Side-chain swaps in a minibinder against a GntR-type helix-turn-helix protein

The target is a protein containing a GntR-type helix-turn-helix domain, a DNA-binding fold common in bacterial transcription regulators.

Target sequence: MVRVDPNSSVPPFEQVRTAYAERINDGTLPVGAKLPTVRKLAEDLGIAPNTVAKAYRELEEAGLIETRGRAGTFVSAVGDESRERARQAAADYAALTRKLGLGRDEAKAIVDAALG

The site combines helical surface with neighbouring loops and strands, and facing it is a minibinder of 93 residues.

Starting binder sequence: SKKKKAEELDDEDEIRMQVVRMKISKKIEKQFPGEIDEEVKRKLDFKYDKALRKALKKYPDYESEDFKRELARLIYEAIKEQIEESKAEKAAQ

Predicted structure:
């Protein structure tokens, strides 16, 4: 269950967003898993429904979740596909750098420059 | 009628209302430069939620101009109230 620390300098919506993003990215919350409703989660955490809605909006904008009307809110298959493509590209790049004899630090610097 | 009662709002409605509220609050917050620090902003979240519920109770169609106008009025008052409360808190310490 996601928890919010009211004494943290991190805003509650950001704590919620990050906690779900981490669980989605590490597979703890798999594709198609259902998230609690905005109202249910807000009640459980003791925070405003609008705060949870903000977190869910940002997760949806990042492609991690999708709303399906009355059916609820779910971990997105589309976002998972994009991440898998990104992970595969990173694996391909890593293989290339090993083939070319590039060190880890140089390989990271090249990616940093490409990301701008 | 295609309007939903407040008790029947789904997550999509909650997220859409958040978008409406954010647009309005961002515009109004610009009228208070230098007065809304991190602590004030955190406390405003609860006042904004209260404002949203009051506006929805009066105007159930959260996409209507009447709702947006009422929400804007309530947000403005919430910001003024929170700034004054925060000043009073600091003076009492």
């Amino acid at each position: 269950m996601v928890r919010v620390d009211p004494n943290s300098s991190v805003p509650p919506f950001e704590q919620v967003r990050t906690a779900y993003a981490e669980r989605i990215n590490d597979g703890t919350l798999p594709v198609g898993a259902k998230l609690p409703t905005v109202r249910k989660l807000a009640e459980d955490l003791g925070i405003a429904p609008n705060t949870v809605a903000k977190a869910y909006r940002e997760l949806e904008e990042a492609g991690l979740i999708e709303t399906r009307g009355r059916a609820g809110t779910f971990v997105s298959a589309v976002g998972d596909e994009s991440r898998e493509r990104a992970r595969q590209a990173a694996a391909d790049y890593a293989a290339l750098t090993r083939k070319l004899g590039l060190g880890r630090d140089e390989a990271k610097a090249i990616v940093d420059a490409a990301l701008g | 009628s295609k309007k939903k009662k407040a008790e029947e709002l789904d997550d999509e409605d909650e997220i859409r209302m958040q978008v409406v509220r954010m647009k309005i609050s961002k515009k109004i917050e610009k009228q208070f430069p230098g007065e809304i620090d991190e602590e004030v902003k955190r406390k405003l979240d609860f006042k904004y939620d209260k404002a949203l519920r009051k506006a929805l109770k009066k105007y159930p169609d959260y996409e209507s101009e009447d709702f947006k106008r009422e929400l804007a009025r309530l947000i403005y008052e919430a910001i003024k109230e929170q700034i004054e409360e925060s000043k009073a808190e600091k003076a009492a310490q």

The target's helices supply nonpolar Val38, Pro49 and Ala53, polar Asn50, Thr51 and Tyr56, and positively charged Arg39, Lys54 and Arg57. Its strands add Thr67, Gly69, Gly72 and Thr73, and its loops Thr37, Gly46, Ile47, Ala48 and Arg70. The binder meets this surface mainly with its first two helices.

All structures and binding changes here are computed predictions, not experimental observations. Each mutant is made from, and compared with, the best design so far, which we call the template.

1. What happens if we make the swaps D11V and R21K in the binder's first helix? The mutant ranks worse, and the template stays. Binder Asp11 lies against the target's Thr37 and Val38, hydrogen bonding to the Val38 backbone and to Thr73, whereas binder Arg21 only grazes target Asn50. A valine side chain cannot form those bonds, which is a plausible cost, but the mutant cannot be placed reliably on the target and either swap may contribute.

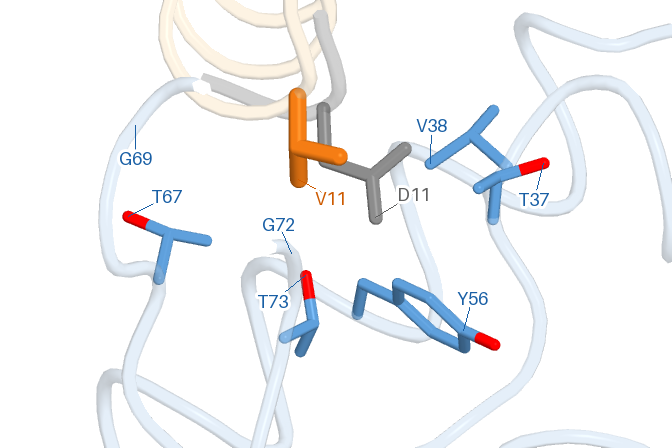
D11V laid onto the template's pose near target Thr37, Val38 and Thr73, with the old side chain gray, the new one orange and target residues blue. Only one of the repeated predictions is pictured each time, with dashes for its possible hydrogen bonds; the discussion ignores those that don't recur across predictions.

2. How does the binder fare with M22W in the first helix and D45N in the second? It ranks worse, so neither swap is kept. In the template, Met22 rests against target Arg57, and Asp45 brushes target Ala48 and Thr51. The added bulk or the missing charge could be responsible, but with no dependable model of the complex we cannot say which.

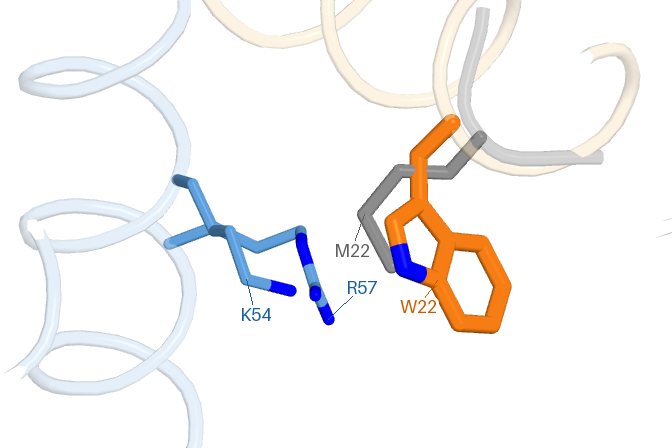
M22W laid onto the template's pose, beside target Lys54 and Arg57.

3. Suppose we replace an arginine in each of those helices, with R21Q and R42A? The modelled interface improves greatly, and this mutant becomes the template. Where Arg21 hardly reached target Asn50, Gln21 forms a hydrogen bond with it. Binder Arg42 had only a glancing contact with target Ser8, and Ala42 has no lasting partner. Pairing one amide with another is a likely source of the gain, although the swaps arrive together.

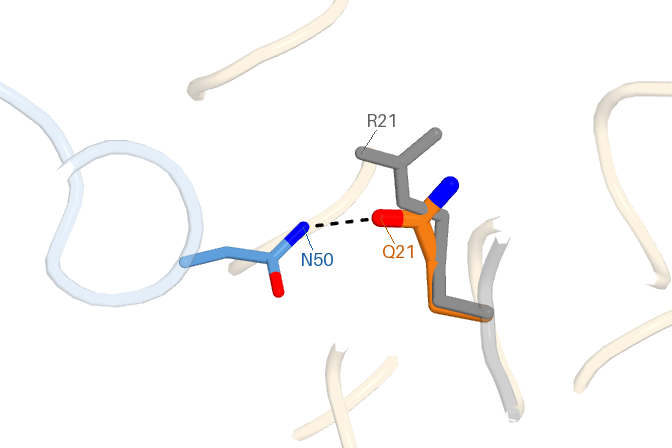
R21Q beside target Asn50.

4. What about A6Y, in the loop before the first helix, together with V19S within that helix? The ranking is essentially unchanged, and we keep the template. Tyr6 retains the backbone hydrogen bond that alanine made to target Arg39 and also leans on that residue. Ser19, like the valine before it, just skims target Arg57. An extra contact, then, need not bring a predicted gain.

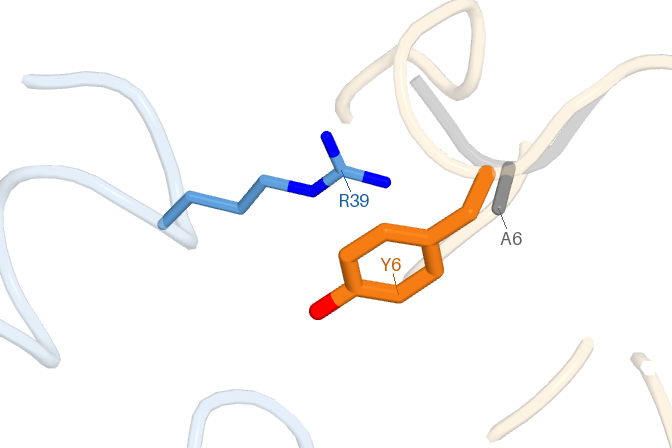
A6Y beside target Arg39.

5. Where do F46K and D49T, both in the second helix, take us? The modelled interaction gets weaker, and both are dropped. Binder Phe46 covers the target's Ile47 and Ala48, while lysine finds no stable contact. Thr49 still touches target Ala48 but loses the contact with Asn50, including the hydrogen bond Asp49 made to its backbone. Either the uncovered nonpolar patch or the lost bond could account for the result.

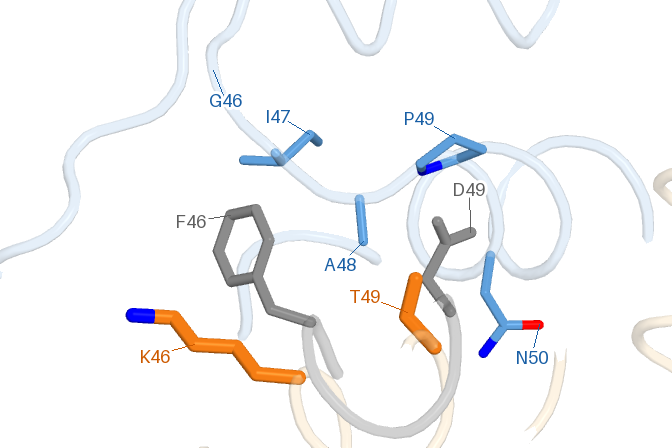
D49T and F46K, with the target's stretch from Gly46 to Asn50.

6. What follows from D11E in the first helix and R53M in the second? The mutant ranks better and takes over as template. Glu11 keeps the contacts with target Thr37 and Val38, including the backbone hydrogen bond, but gives up the bond to Thr73. Binder Arg53 held a positive charge near target Arg39, and methionine packs there instead, presumably relieving repulsion.

The binder also shifts. Its Asp10, Glu14 and Gln18 gain packing against target Arg70, Arg39 and Pro49 respectively, while Gln18 leaves target Lys54 and Arg57, and binder Ala6 loses its bond to Arg39. This comparison cannot divide the credit between the swaps.

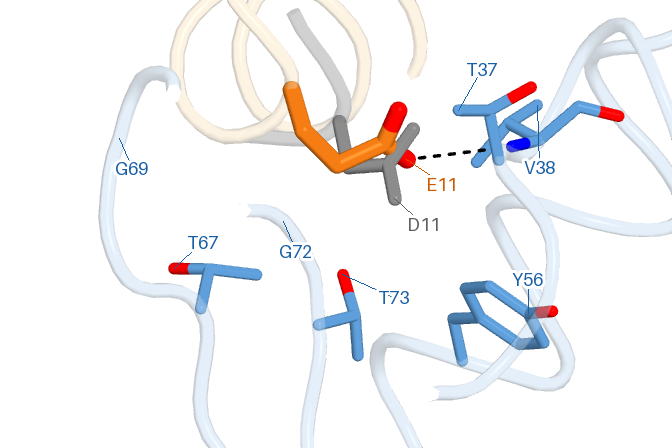
D11E among target residues including Thr37, Val38 and Thr73.

7. What does Q18Y do by itself, in the middle of the first helix? The modelled interface deteriorates, so glutamine stays. Gln18 fits against the target's Pro49, Asn50 and Ala53. Tyrosine keeps these neighbours, reaches target Val38 and hydrogen bonds to Arg39. The contacts alone do not explain the loss, though the rigid ring may be harder to accommodate.

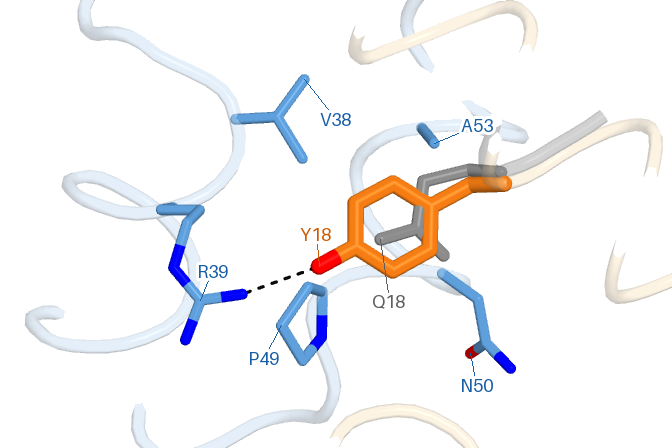
Q18Y with target Val38, Arg39, Pro49, Asn50 and Ala53.

8. And if we restore the shorter acid with E11D while making M53Q? This mutant ranks worse and is set aside. Asp11 recovers the hydrogen bond to target Thr73, but Gln53 fails to hold methionine's contact with target Arg39. The binder moves again: its Asp10 leaves target Gly69 and Arg70, its Gln18 trades target Pro49 for Lys54 and Arg57, and its Met22 meets Arg57. The lost packing, the shift or both may be the cost.

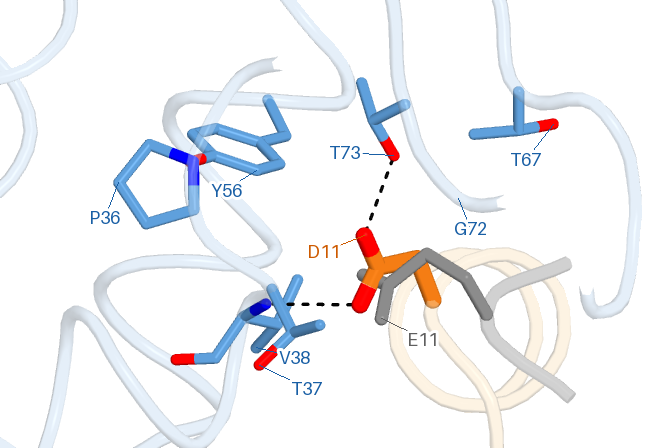
E11D near target Thr37, Val38, Gly72 and Thr73.

9. Does it matter if A42R puts arginine back in the second helix? The modelled interaction gets stronger, and the swap joins the template. Neither Ala42 nor Arg42 has a persistent contact with the target, so the contacts offer no explanation. The result does suggest that the large gain in mutant 3 came from R21Q.

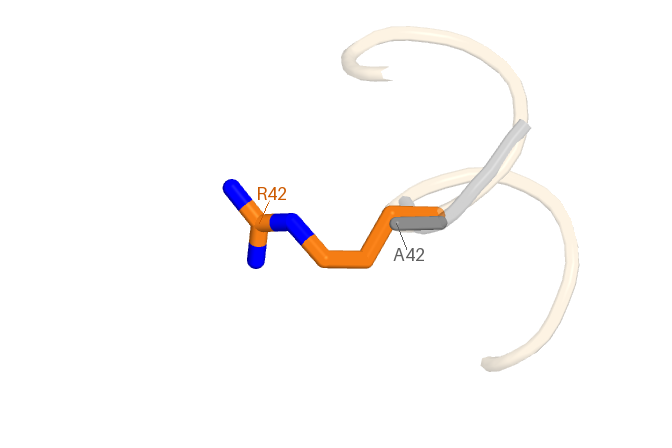
A42R, with no target residue close enough to be drawn.

10. What, then, does E11D do on its own? The modelled interface deteriorates, and Glu11 is retained. Both acids touch target Thr37 and bond to the Val38 backbone, and aspartate even adds Val38 packing and the Thr73 bond. Elsewhere, however, binder Asp10 parts from target Arg70, binder Met22 parts from target Asn50, and binder Gln18 moves from target Pro49 to Lys54 and Arg57. Glutamate's extra methylene may let it hold the backbone while the rest of the helix sits more favorably.

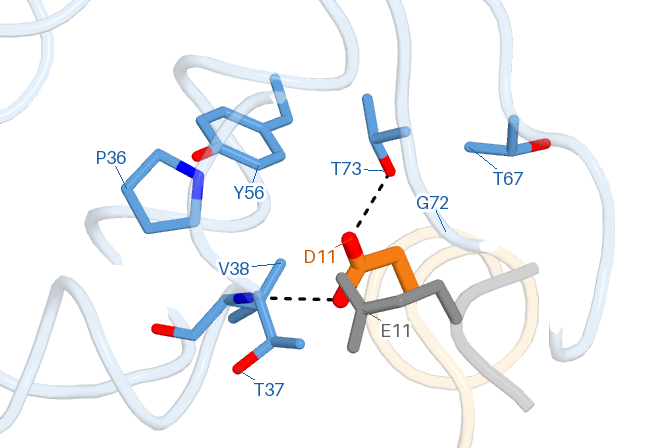
E11D with target residues including Thr37, Val38 and Thr73.

11. How do the branched side chains of E11V and V19I behave in the first helix? The mutant ranks worse, leaving the template as it is. Val11 touches target Gly72, losing glutamate's contact with Thr37 and its bond to the Val38 backbone. Ile19 only brushes target Arg57, against which Val19 packs in this template. Both mutants carrying Val11 have lost ground, consistent with a need for a hydrogen bond acceptor here, though each carries a second swap.

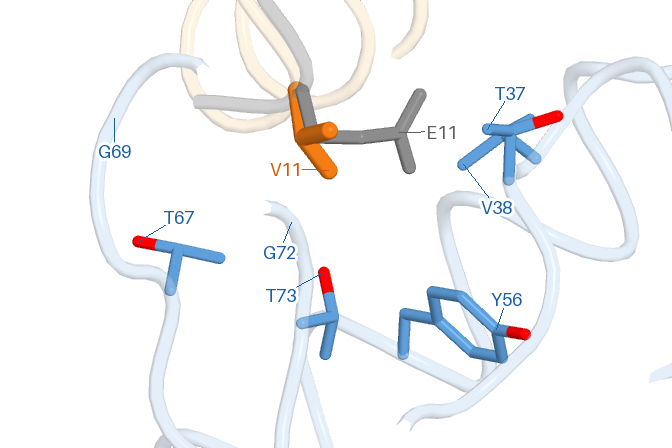
E11V near target Thr37, Val38 and Gly72.

12. What should we expect from Q21Y in the first helix with D45S in the second? The mutant ranks far worse and is not kept. In the template, Gln21 and Asp45 both hydrogen bond to target Asn50, holding it between the helices. Tyrosine may be too large and serine too short to preserve that arrangement. The mutant's position on the target is too uncertain to check this, and neither swap is tested alone.

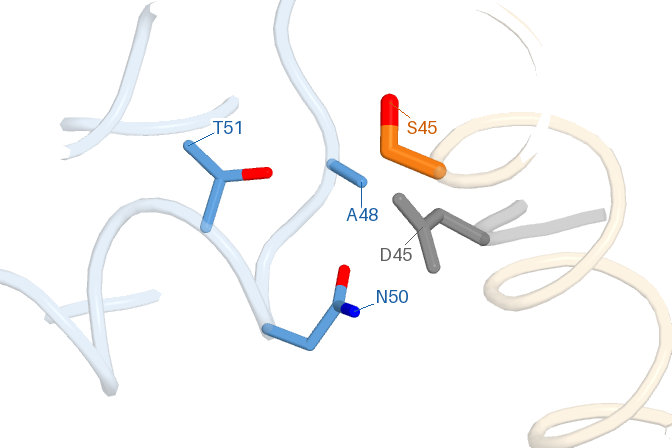
D45S with target Ala48, Asn50 and Thr51.

13. What comes of moving a side-chain branch, with I15L in the first helix? The modelled interaction holds about steady, and the template keeps isoleucine. Ile15 lies against the target's Tyr56 and Arg57, whereas leucine settles on target Ala53. This part of the surface seems to accept a medium-sized hydrophobic side chain in either place.

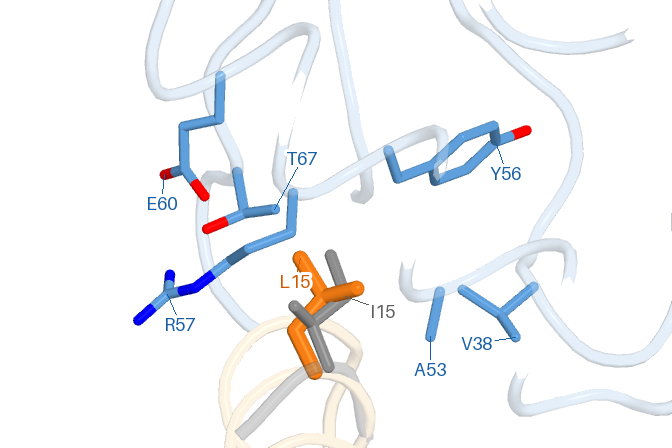
I15L among target residues including Ala53, Tyr56 and Arg57.

14. And next door, what is the effect of E14W? The modelled interaction gets much weaker, so Glu14 stays. Glutamate packs against the target's Val38 and Arg39 and forms a salt bridge with the latter. Tryptophan abandons Arg39 and lies across target Val38, Pro49 and Ala53. Binder Gln18 moves from target Pro49 and Asn50 to Lys54 and Arg57, and binder Met22 also loses Asn50, although binder Glu11 gains Val38 packing. The new nonpolar contacts apparently cannot repay a broken charge pair and displaced neighbours.

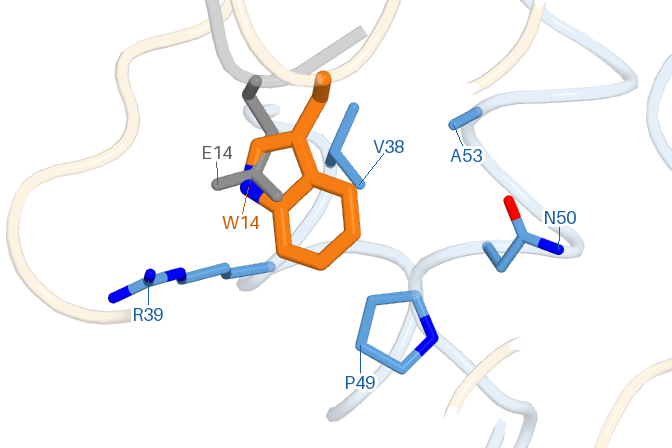
E14W with target Val38, Arg39, Pro49, Asn50 and Ala53.

15. How does Q18Y fare in the present template, paired with L52I in the second helix? It ranks worse, and neither swap goes forward. Tyr18 again keeps glutamine's partners and bonds to target Arg39, while binder Glu14 comes away from target Val38. Ile52 loses leucine's faint contact with target Arg39. Since Q18Y was also unfavorable alone, tyrosine is the likelier cause.

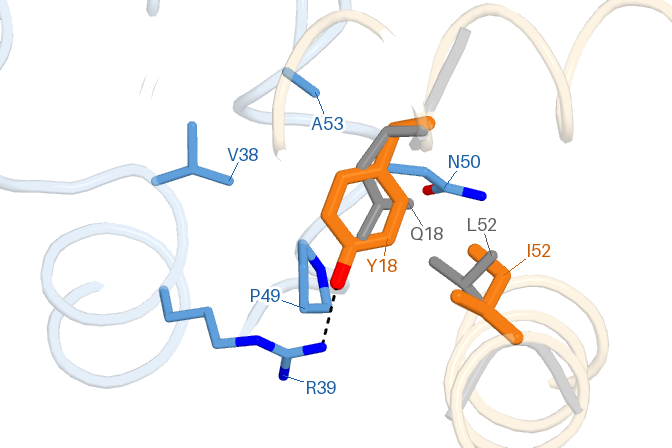
Q18Y and L52I, with target residues including Val38, Arg39 and Pro49.

16. What if we combine E8Q, in the loop before the first helix, with M53W? The modelled interface deteriorates, and the template stands. Glu8 has no regular partner on the target, and Gln8 merely grazes its Arg70. Trp53 rests on target Arg39 as methionine did, and binder Glu11 gains packing against target Val38. These contacts do not explain the decline, although losing an acid near a basic site or adding a bulky ring might.

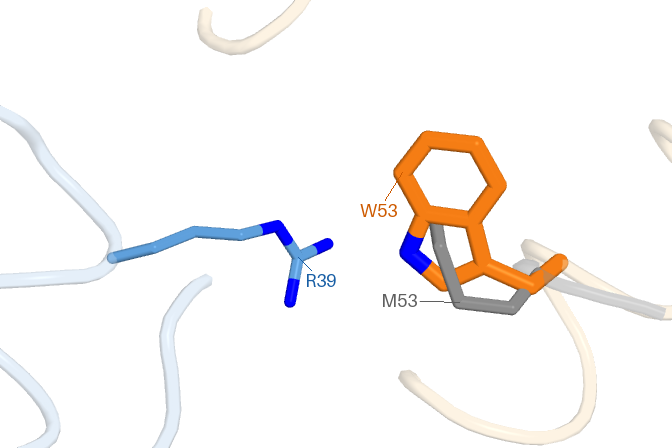
M53W beside target Arg39.

17. What does exchanging a ring for an amide do, with F46Q in the second helix? The modelled interaction gets weaker, and phenylalanine is retained. Gln46 still reaches target Ala48 but loses Ile47, and new contacts from binder Glu11 to target Val38 and Thr67 do not compensate. Like the lysine mutant earlier, this suggests that the target's loop prefers a nonpolar cover.

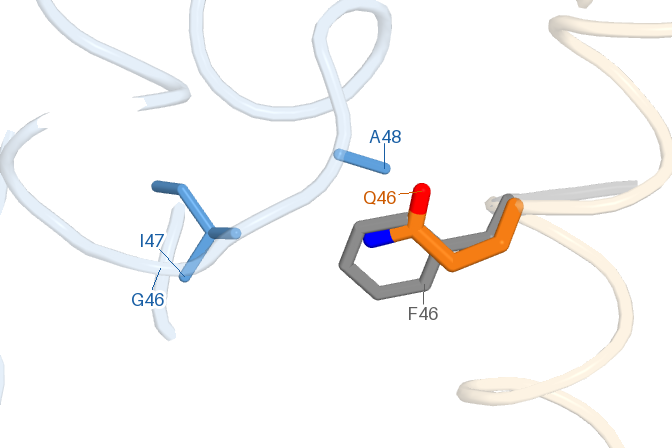
F46Q with target Gly46, Ile47 and Ala48.

18. How does the first helix respond to E11R together with E14M? The mutant ranks far worse, and the template is unchanged. In the template, Glu11 bonds to the backbone of target Val38 and Glu14 pairs with target Arg39. Methionine cannot form a salt bridge, and arginine brings positive charge toward an already basic surface. This probably explains the fall, but no trustworthy bound arrangement emerges to confirm it.

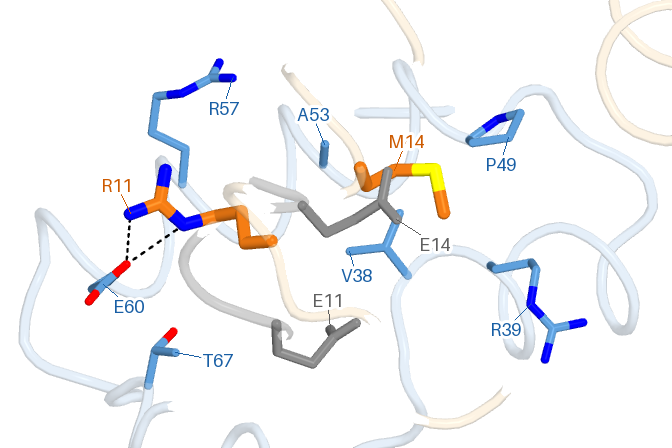
E11R and E14M, with target residues including Val38, Arg39 and Arg57.

The best design overall is mutant 9, which ranks far better than the start and has a confidently predicted interface. It carries D11E, R21Q and R53M, with position 42 back at its original arginine.

Final binder sequence: SKKKKAEELDEEDEIRMQVVQMKISKKIEKQFPGEIDEEVKRKLDFKYDKALMKALKKYPDYESEDFKRELARLIYEAIKEQIEESKAEKAAQ

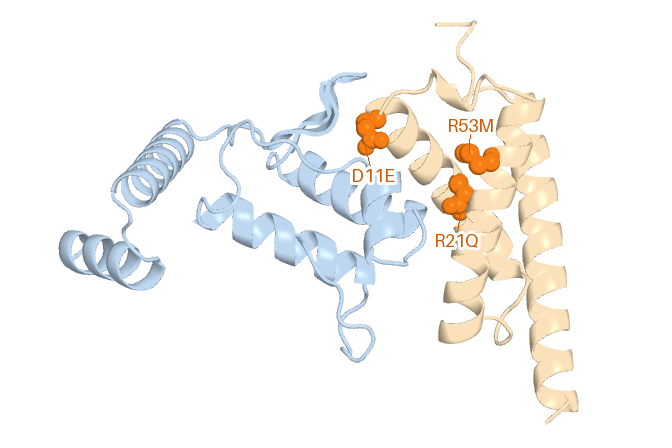
The whole final complex, with the target pale blue, the binder pale orange and the side chains that differ from the start as orange spheres.

So what does this target want from a binder? Around its Val38 and Arg39, the predictions favor acids: glutamate ahead of aspartate at binder position 11 to accept the backbone hydrogen bond, and glutamate at 14 for the salt bridge. Binder Asp49 also pairs with Arg39, and flexible, uncharged Met53 packs against it. Around target Asn50, they favor modest polar side chains, with binder Gln18 alongside and Gln21 and Asp45 supplying hydrogen bonds. The evidence for positions 21, 45, 49 and 53 comes from paired swaps and is less certain.

The predictions also favor hydrophobic Phe46 on the binder over target Ile47 and Ala48, and accept isoleucine or leucine at binder position 15. They disfavor removing the acids at 11 and 14, making position 46 polar, and putting large rings at 14 or 18, even when those rings find new contacts.